Researcher: The binder covers a mostly helical surface on the DUF2018 domain-containing protein from Helicobacter, where nonpolar side chains lie among charged ones, with loops at the edges.

The target sequence, possibly one domain of the protein, is MDAFFEGTPLQKWQEIILNASPTLVGLELEALLERIAVYEALLEHQGIDIESAFVNYRFDETHKEALRVAKDNLAIESMAKILGNYE

The starting design, a 90-residue minibinder, is SPRITPEEVRKEFVATLRALFKLMEEGASVDELLAKIEAFAKKAAPGLDPEVGADVLSRVEEAKGESGVTYDAAIVLAMDLLKSMKRDVQ

Structure prediction before any mutation:
């Protein structure tokens, strides 16, 4: 059996973003920014220094695999939204 | 029994894609990918217009009968099925 695996979920998501209509891509990108803004507001309400927390997590090698998996899962969820909302 | 909702279809599709990518990382056969896609289609089909449900199931059966189906073709099939289902469910 030849290996025909040509990408990760993140790579497939990038392909969809680059090739879907500008309207659908714009809606999804705005939704992602809104989620980030909401999450940041909630974290600030808890008294968390967001920038410091981000750097500590992002550059801690012990989180590398968990972050990769989380990004792949988010990519799959985003693909499902884009593909299911061809409005 | 209750028909699957649009939100449940989306959740099942996400679970299906996660399973497909995991199977590909593990070097599984395309037949195993197609089996996962078939399970998704069978869960979703009862909630669709009969013509759309029949088409969805027929497309899976056609893919299972073909030789040389690639991983990419299986992923594209899953995505195309969701596109057909979402328009119908909405």
């Amino acid at each position: 059996m030849d290996a025909f695996f040509e990408g990760t979920p993140l790579q497939k998501w990038q392909e969809i973003i680059l090739n879907a209509s500008p309207t659908l891509v714009g809606l999804e990108l705005e939704a992602l920014l809104e989620r980030i803004a909401v999450y940041e507001a909630l974290l600030e309400h808890q008294g968390i220094d967001i920038e410091s927390a981000f750097v500590n997590y992002r550059f801690d090698e012990t989180h590398k695999e968990a972050l990769r998996v989380a990004k792949d899962n988010l990519a799959i969820e985003s693909m499902a939204k884009i593909l299911g909302n061809y409005e | 029994s209750p028909r699957i909702t649009p939100e449940e279809v989306r959740k099942e599709f996400v679970a299906t894609l996660r399973a497909l990518f995991k199977l590909m990382e593990e070097g599984a056969s395309v037949d195993e990918l197609l089996a996962k896609i078939e399970a998704f289609a069978k869960k979703a089909a009862p909630g669709l217009d009969p013509e759309v449900g029949a088409d969805v199931l027929s497309r899976v059966e056609e893919a299972k009968g073909e030789s040389g189906v690639t991983y990419d073709a299986a992923i594209v099939l899953a995505m195309d099925l969701l596109k057909s289902m979402k328009r119908d469910v909405q």

How do they meet?

Modeller: All structures and binding outcomes here come from computation, and none from measurement. Binder helices 1 and 4 lie across the target's Ile76, Ala80 and Leu83, and also reach its N-terminal region around Pro9, Lys12 and Ile16. The starting sequence is our initial working design.

Researcher: What happens with arginine 18 to glutamine plus phenylalanine 21 to methionine, in binder helix 1?

Modeller: Predicted affinity falls. Binder Arg18 hydrogen-bonds to target Asn73 and rests against Ile76, while Phe21 covers the target's Phe5, Thr8, Pro9 and Lys12. The mutant cannot be placed reliably, so its contacts are unknown and neither mutation can be singled out.

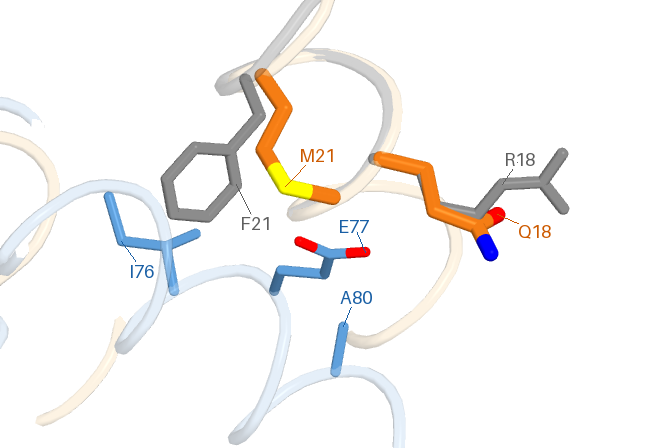
Phenylalanine 21 to methionine and arginine 18 to glutamine near target Ile76, Glu77 and Ala80, with the old binder overlaid on the new pose, old side chains gray, new ones orange and target residues blue. Each close-up shows one of several predicted models, with close polar atoms joined by dashes; a bond that most other predictions lack is treated as absent in the text.

Researcher: And arginine 18 to asparagine with methionine 24 to phenylalanine, along the same helix?

Modeller: That mutant is a poorer predicted binder. Asparagine has less reach than Arg18, and a rigid ring replaces the flexible Met24 that touches target Phe5. With no trustworthy placement the cause stays open, and the working design stands.

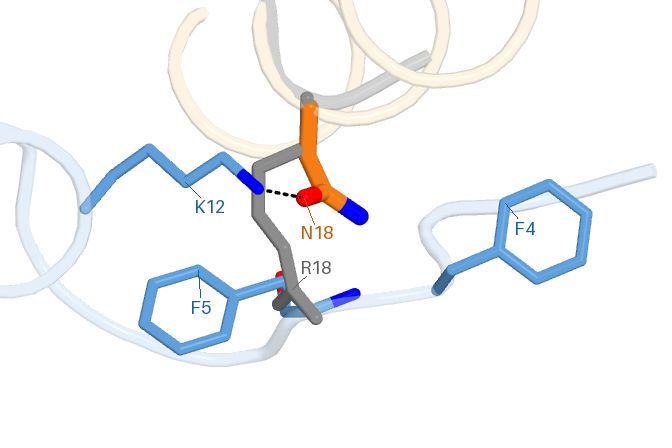
Arginine 18 to asparagine near target Phe4, Phe5 and Lys12, with the old binder overlaid on the new pose.

Researcher: In helix 4, what about valine 76 to asparagine with leucine 82 to tyrosine?

Modeller: Predicted affinity rises sharply, and both mutations enter the working design. Binder Val76 has no stable contact, whereas Asn76 hydrogen-bonds to target Lys12. Leu82 only grazes the target's Ala80, Leu83 and Gly84, but Tyr82 lies against all three, plausibly because alanine and glycine leave room for a broad ring. Elsewhere, the binder gains contact with target Gly7 and Met79, and its Tyr71 leaves target Phe5. This mutant cannot divide the credit between its mutations.

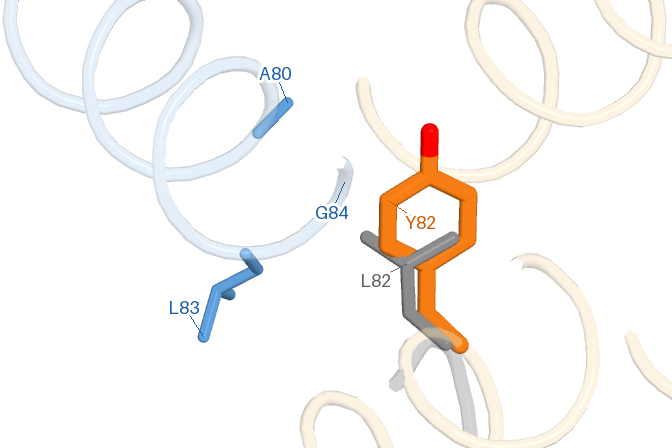
Leucine 82 to tyrosine beside target Ala80, Leu83 and Gly84.

Researcher: How does arginine 10 to glutamate fare, in helix 1?

Modeller: The modelled interaction gets much stronger, so this mutation is carried forward too. Arg10 merely brushes target Glu77 and Lys81, while Glu10 settles against target Ala80. Binder Tyr82 also gains a hydrogen bond to the Ala80 backbone, although contact with target Met79 is lost. Perhaps arginine's bulky tip fits this spot poorly.

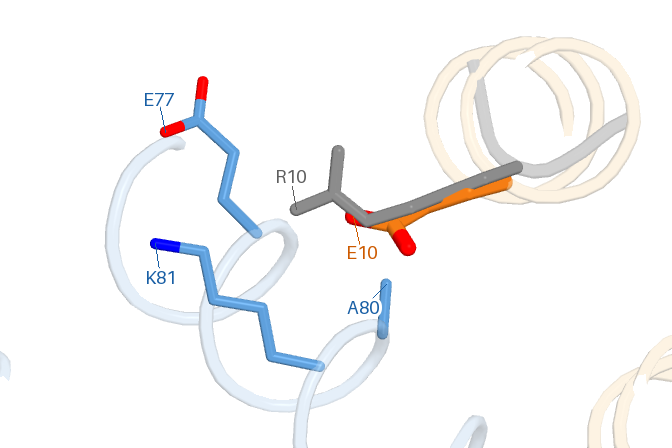
Arginine 10 to glutamate beside target Glu77, Ala80 and Lys81.

Researcher: What does arginine 87 to lysine do, in helix 4?

Modeller: Predicted affinity stays about level, and Arg87 remains. It hardly reaches target Glu87, and lysine keeps the charge without finding a lasting partner, so there seems little to lose.

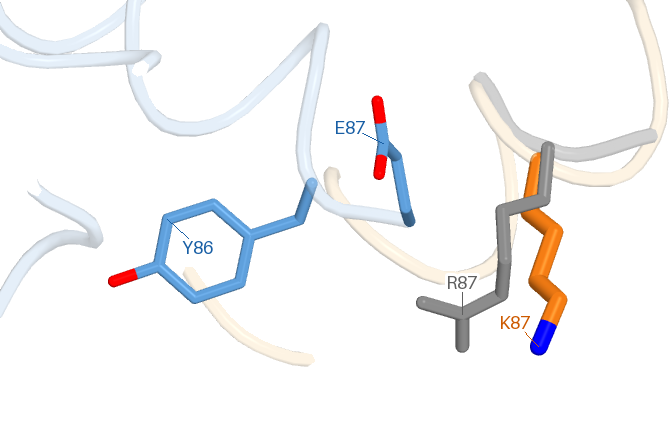
Arginine 87 to lysine near target Tyr86 and Glu87.

Researcher: And phenylalanine 13 to histidine, in helix 1?

Modeller: By the model, this mutant is less likely to bind. Phe13 touches target Ala80 and Leu83, but histidine keeps only Ala80. The smaller, more polar ring probably covers this nonpolar patch less well, even though the binder regains contact with target Met79. Phe13 stays.

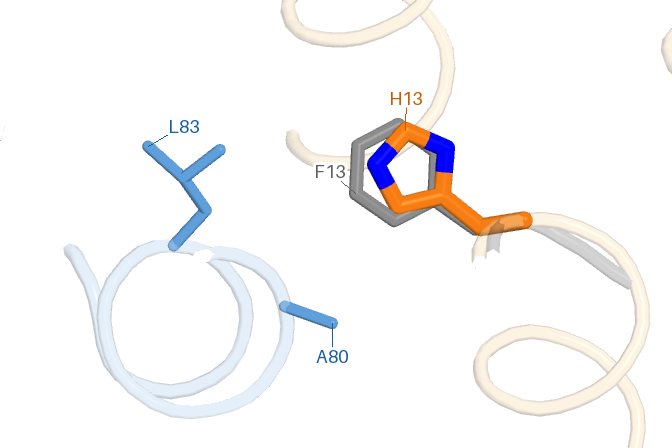
Phenylalanine 13 to histidine beside target Ala80 and Leu83.

Researcher: What about glutamine 90 to histidine, in the binder's tail?

Modeller: It is a comparable predicted binder and is not adopted. Gln90 hydrogen-bonds to the backbone of target Gly84, while histidine makes no persistent contact. A bond from a presumably mobile chain end may be worth little.

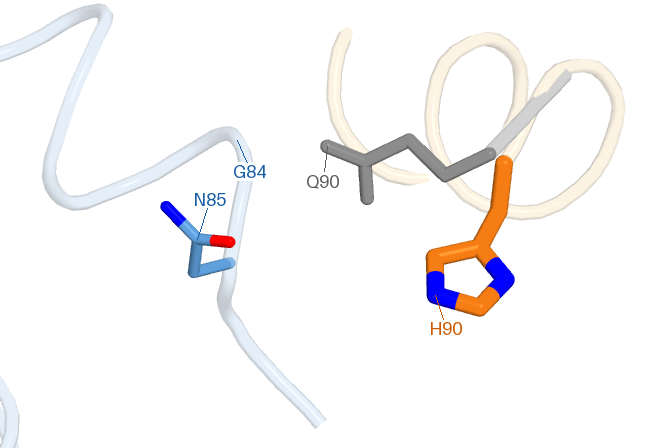
Glutamine 90 to histidine near target Gly84 and Asn85.

Researcher: Suppose arginine 18 to glutamate comes with tyrosine 71 to glutamine, in helix 4?

Modeller: Predicted affinity decreases greatly, and the binder sits differently. In place of Arg18's contacts with target Asn73 and Ile76, Glu18 forms a salt bridge with target Lys12, close to the like charge of Glu15. Position 71, previously free of the target, now touches target Tyr86 and hydrogen-bonds to its backbone and that of Leu83. These new bonds belong to a less favorable arrangement, and neither mutation is kept.

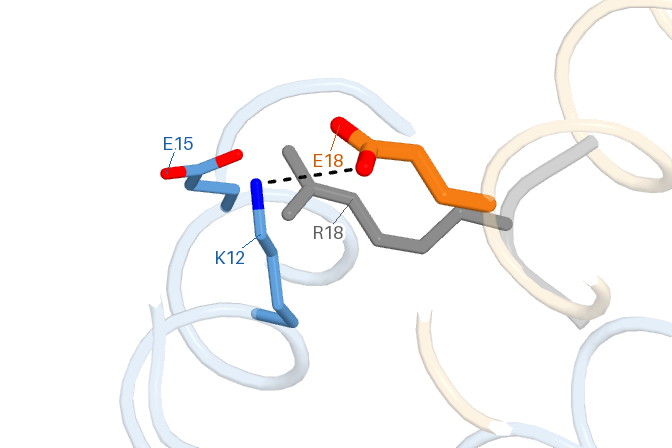
Arginine 18 to glutamate near target Lys12 and Glu15, with the old binder overlaid on the new pose.

Researcher: And arginine 18 to serine, with lysine 83 to threonine in helix 4?

Modeller: The modelled interaction is about as strong as before, so the working design holds. Ser18 loses the bond to target Asn73 and scarcely reaches Ile76. Binder Thr83 preserves lysine's contacts with target Leu83 and Tyr86, and binder Arg87 gains a hydrogen bond to the backbone of target Glu87. Either the Asn73 bond is dispensable or the other changes offset its loss.

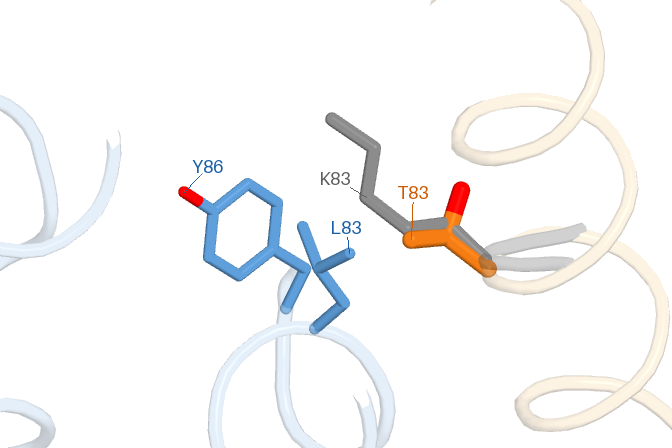
Lysine 83 to threonine beside target Leu83 and Tyr86.

Researcher: What comes of methionine 79 to alanine with aspartate 80 to asparagine, both in binder helix 4?

Modeller: The mutant is a far poorer predicted binder and is set aside. Binder Met79 spans target Lys12, Ile16 and Leu83, whereas alanine reaches only Leu83. Binder Glu10 and Val14 also lose their contacts, though Leu17, Phe21 and Lys83 gain others. Position 80 has no steady target partner in either form, so the missing methionine bulk is the likelier cause, but it is not isolated.

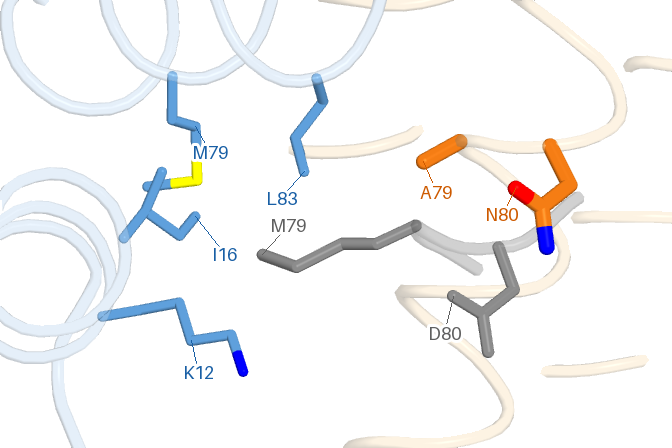
Methionine 79 to alanine and aspartate 80 to asparagine, with target Lys12, Ile16, Met79 and Leu83.

Researcher: How about tyrosine 71 to asparagine alone?

Modeller: Predicted affinity hardly moves. Neither side chain engages the target consistently, which probably explains the indifference. The working design keeps Tyr71.

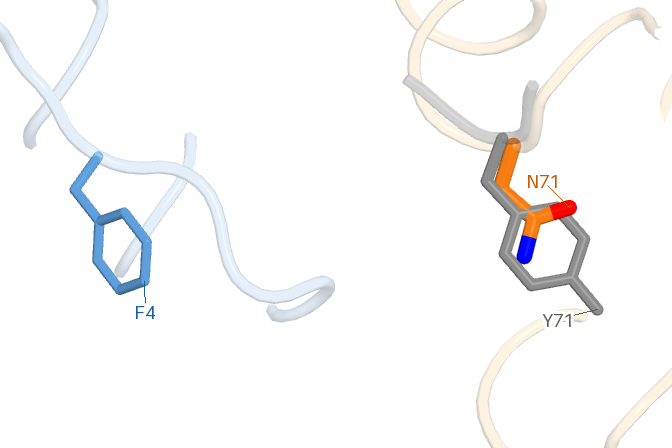
Tyrosine 71 to asparagine, shown with target Phe4.

Researcher: And arginine 18 to leucine alone?

Modeller: The modelled interaction gets much weaker, so Arg18 stays. Leucine cannot make arginine's hydrogen bond, and it leaves target Asn73 and Ile76 for Lys12 and Ile16. The binder shifts, with Val14 losing target Glu77, and Phe21 and Met24 losing target Gly7. Since the serine mutant tolerates losing that bond, the displacement may be the larger problem.

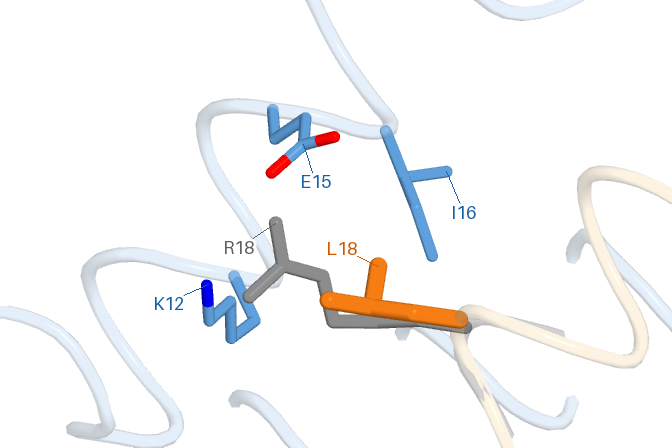
Arginine 18 to leucine near target Lys12, Glu15 and Ile16, with the old binder overlaid on the new pose.

Researcher: What about glutamate 10 to glutamine with tyrosine 71 to serine?

Modeller: By the model, it is about equally likely to bind, and neither mutation is retained. Gln10 touches target Ala80 as Glu10 does, and position 71 remains unengaged. The negative charge at position 10 appears unnecessary.

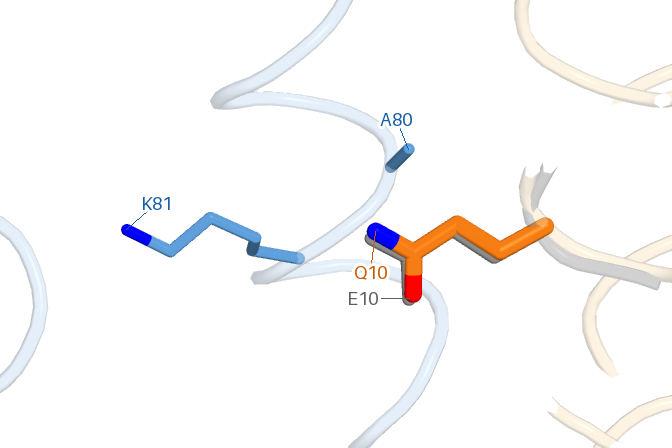
Glutamate 10 to glutamine beside target Ala80 and Lys81.

Researcher: And glutamate 10 to lysine, with lysine 86 to methionine in helix 4?

Modeller: Predicted affinity is essentially unchanged, and the working design stands. Lys10 still meets target Ala80, and Met86 takes over lysine's contact with target Gly84, though binder Phe21 loses target Gly7. With even a positive residue tolerated, the earlier gain at position 10 looks more like fit than charge attraction.

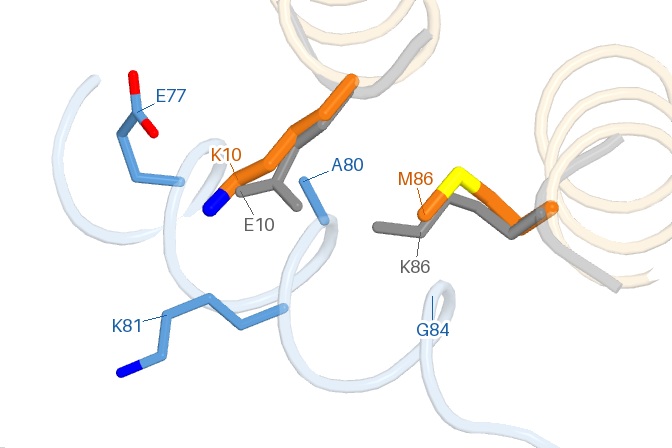
Glutamate 10 to lysine and lysine 86 to methionine, with target Glu77, Ala80, Lys81 and Gly84.

Researcher: What does leucine 17 to serine do, in helix 1?

Modeller: The modelled interaction holds roughly steady, and Leu17 is kept. Both side chains touch target Ile76. In the mutant, binder Arg18 also leans on target Asn73, and binder Met79 meets target Met79, which might compensate for the lost bulk.

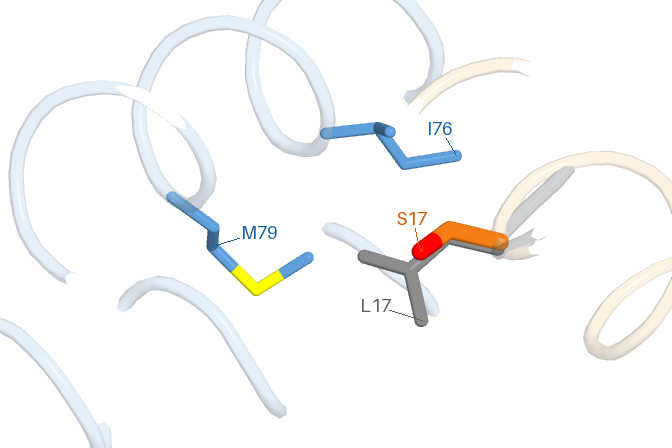
Leucine 17 to serine near target Ile76 and Met79.

Researcher: And phenylalanine 21 to leucine?

Modeller: Predicted affinity falls steeply, so Phe21 remains. Its ring lies across the target's Gly7, Thr8, Pro9 and Lys12, where a loop enters a helix. The mutant has no dependable placement to inspect, but leucine is also hydrophobic, suggesting that the ring's size and flatness matter.

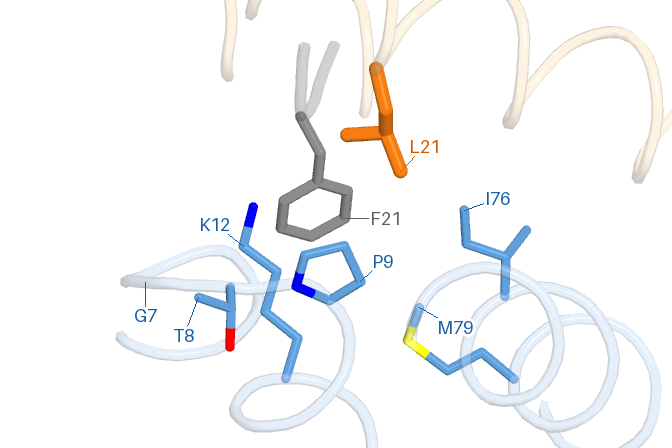
Phenylalanine 21 to leucine, with target Gly7, Thr8, Pro9, Lys12, Ile76 and Met79.

Researcher: What about tyrosine 71 to histidine with asparagine 76 to isoleucine?

Modeller: It is a similar predicted binder and is not carried forward. His71, like tyrosine, finds no stable partner. Binder Ile76 gives up asparagine's hydrogen bond to target Lys12, and binder Ile75 also loses Lys12, while binder Asp72 no longer sits near the like charge of target Glu15. These effects may cancel. The result hints that Tyr82 matters more than Asn76 in their joint gain, without isolating it.

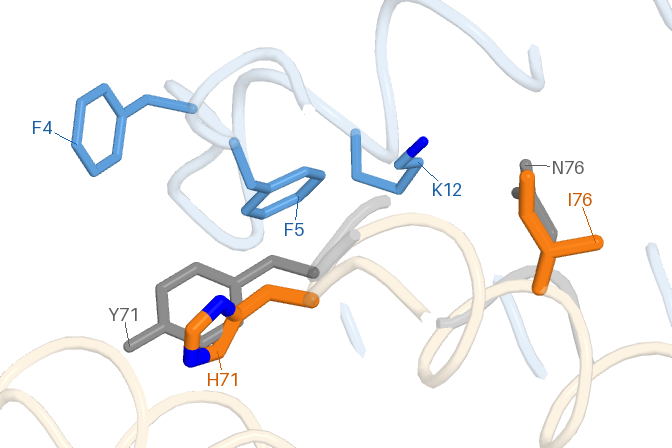
Asparagine 76 to isoleucine and tyrosine 71 to histidine, with target Phe4, Phe5 and Lys12.

Researcher: Which design comes out best overall?

Modeller: The working design carrying arginine 10 to glutamate, valine 76 to asparagine and leucine 82 to tyrosine. It is a far better predicted binder than the start, with a confidently modelled interface.

Its sequence is SPRITPEEVEKEFVATLRALFKLMEEGASVDELLAKIEAFAKKAAPGLDPEVGADVLSRVEEAKGESGVTYDAAINLAMDLYKSMKRDVQ

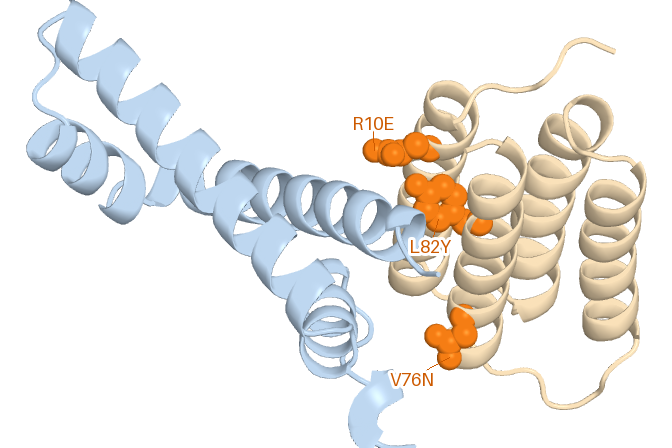
The whole final complex, with the target pale blue, the binder pale orange and side chains that differ from the start as orange spheres.

Researcher: So what does this target want from a binder?

Modeller: The predictions favor broad nonpolar coverage from both helices. In helix 1, that means phenylalanine at 21 against the target's stretch from Gly7 to Lys12, and phenylalanine at 13 over target Ala80 and Leu83. In helix 4, they favor a long nonpolar side chain such as methionine at 79, bridging target Ile16 and Leu83, and tyrosine at 82 over target Ala80 and Gly84, although both preferences rest on paired mutations.

Binder position 10 accepts glutamate, glutamine or lysine against target Ala80, while arginine does much less well. Position 18 is suited by arginine reaching target Asn73, with serine tolerated in one pairing. Binder positions 17, 71, 76, 83, 86, 87 and 90 show some latitude. The predictions argue against replacing either phenylalanine with smaller side chains, against trimming Met79, and against leucine or probably glutamate at 18, where new contacts with target Lys12 come with a displaced binder.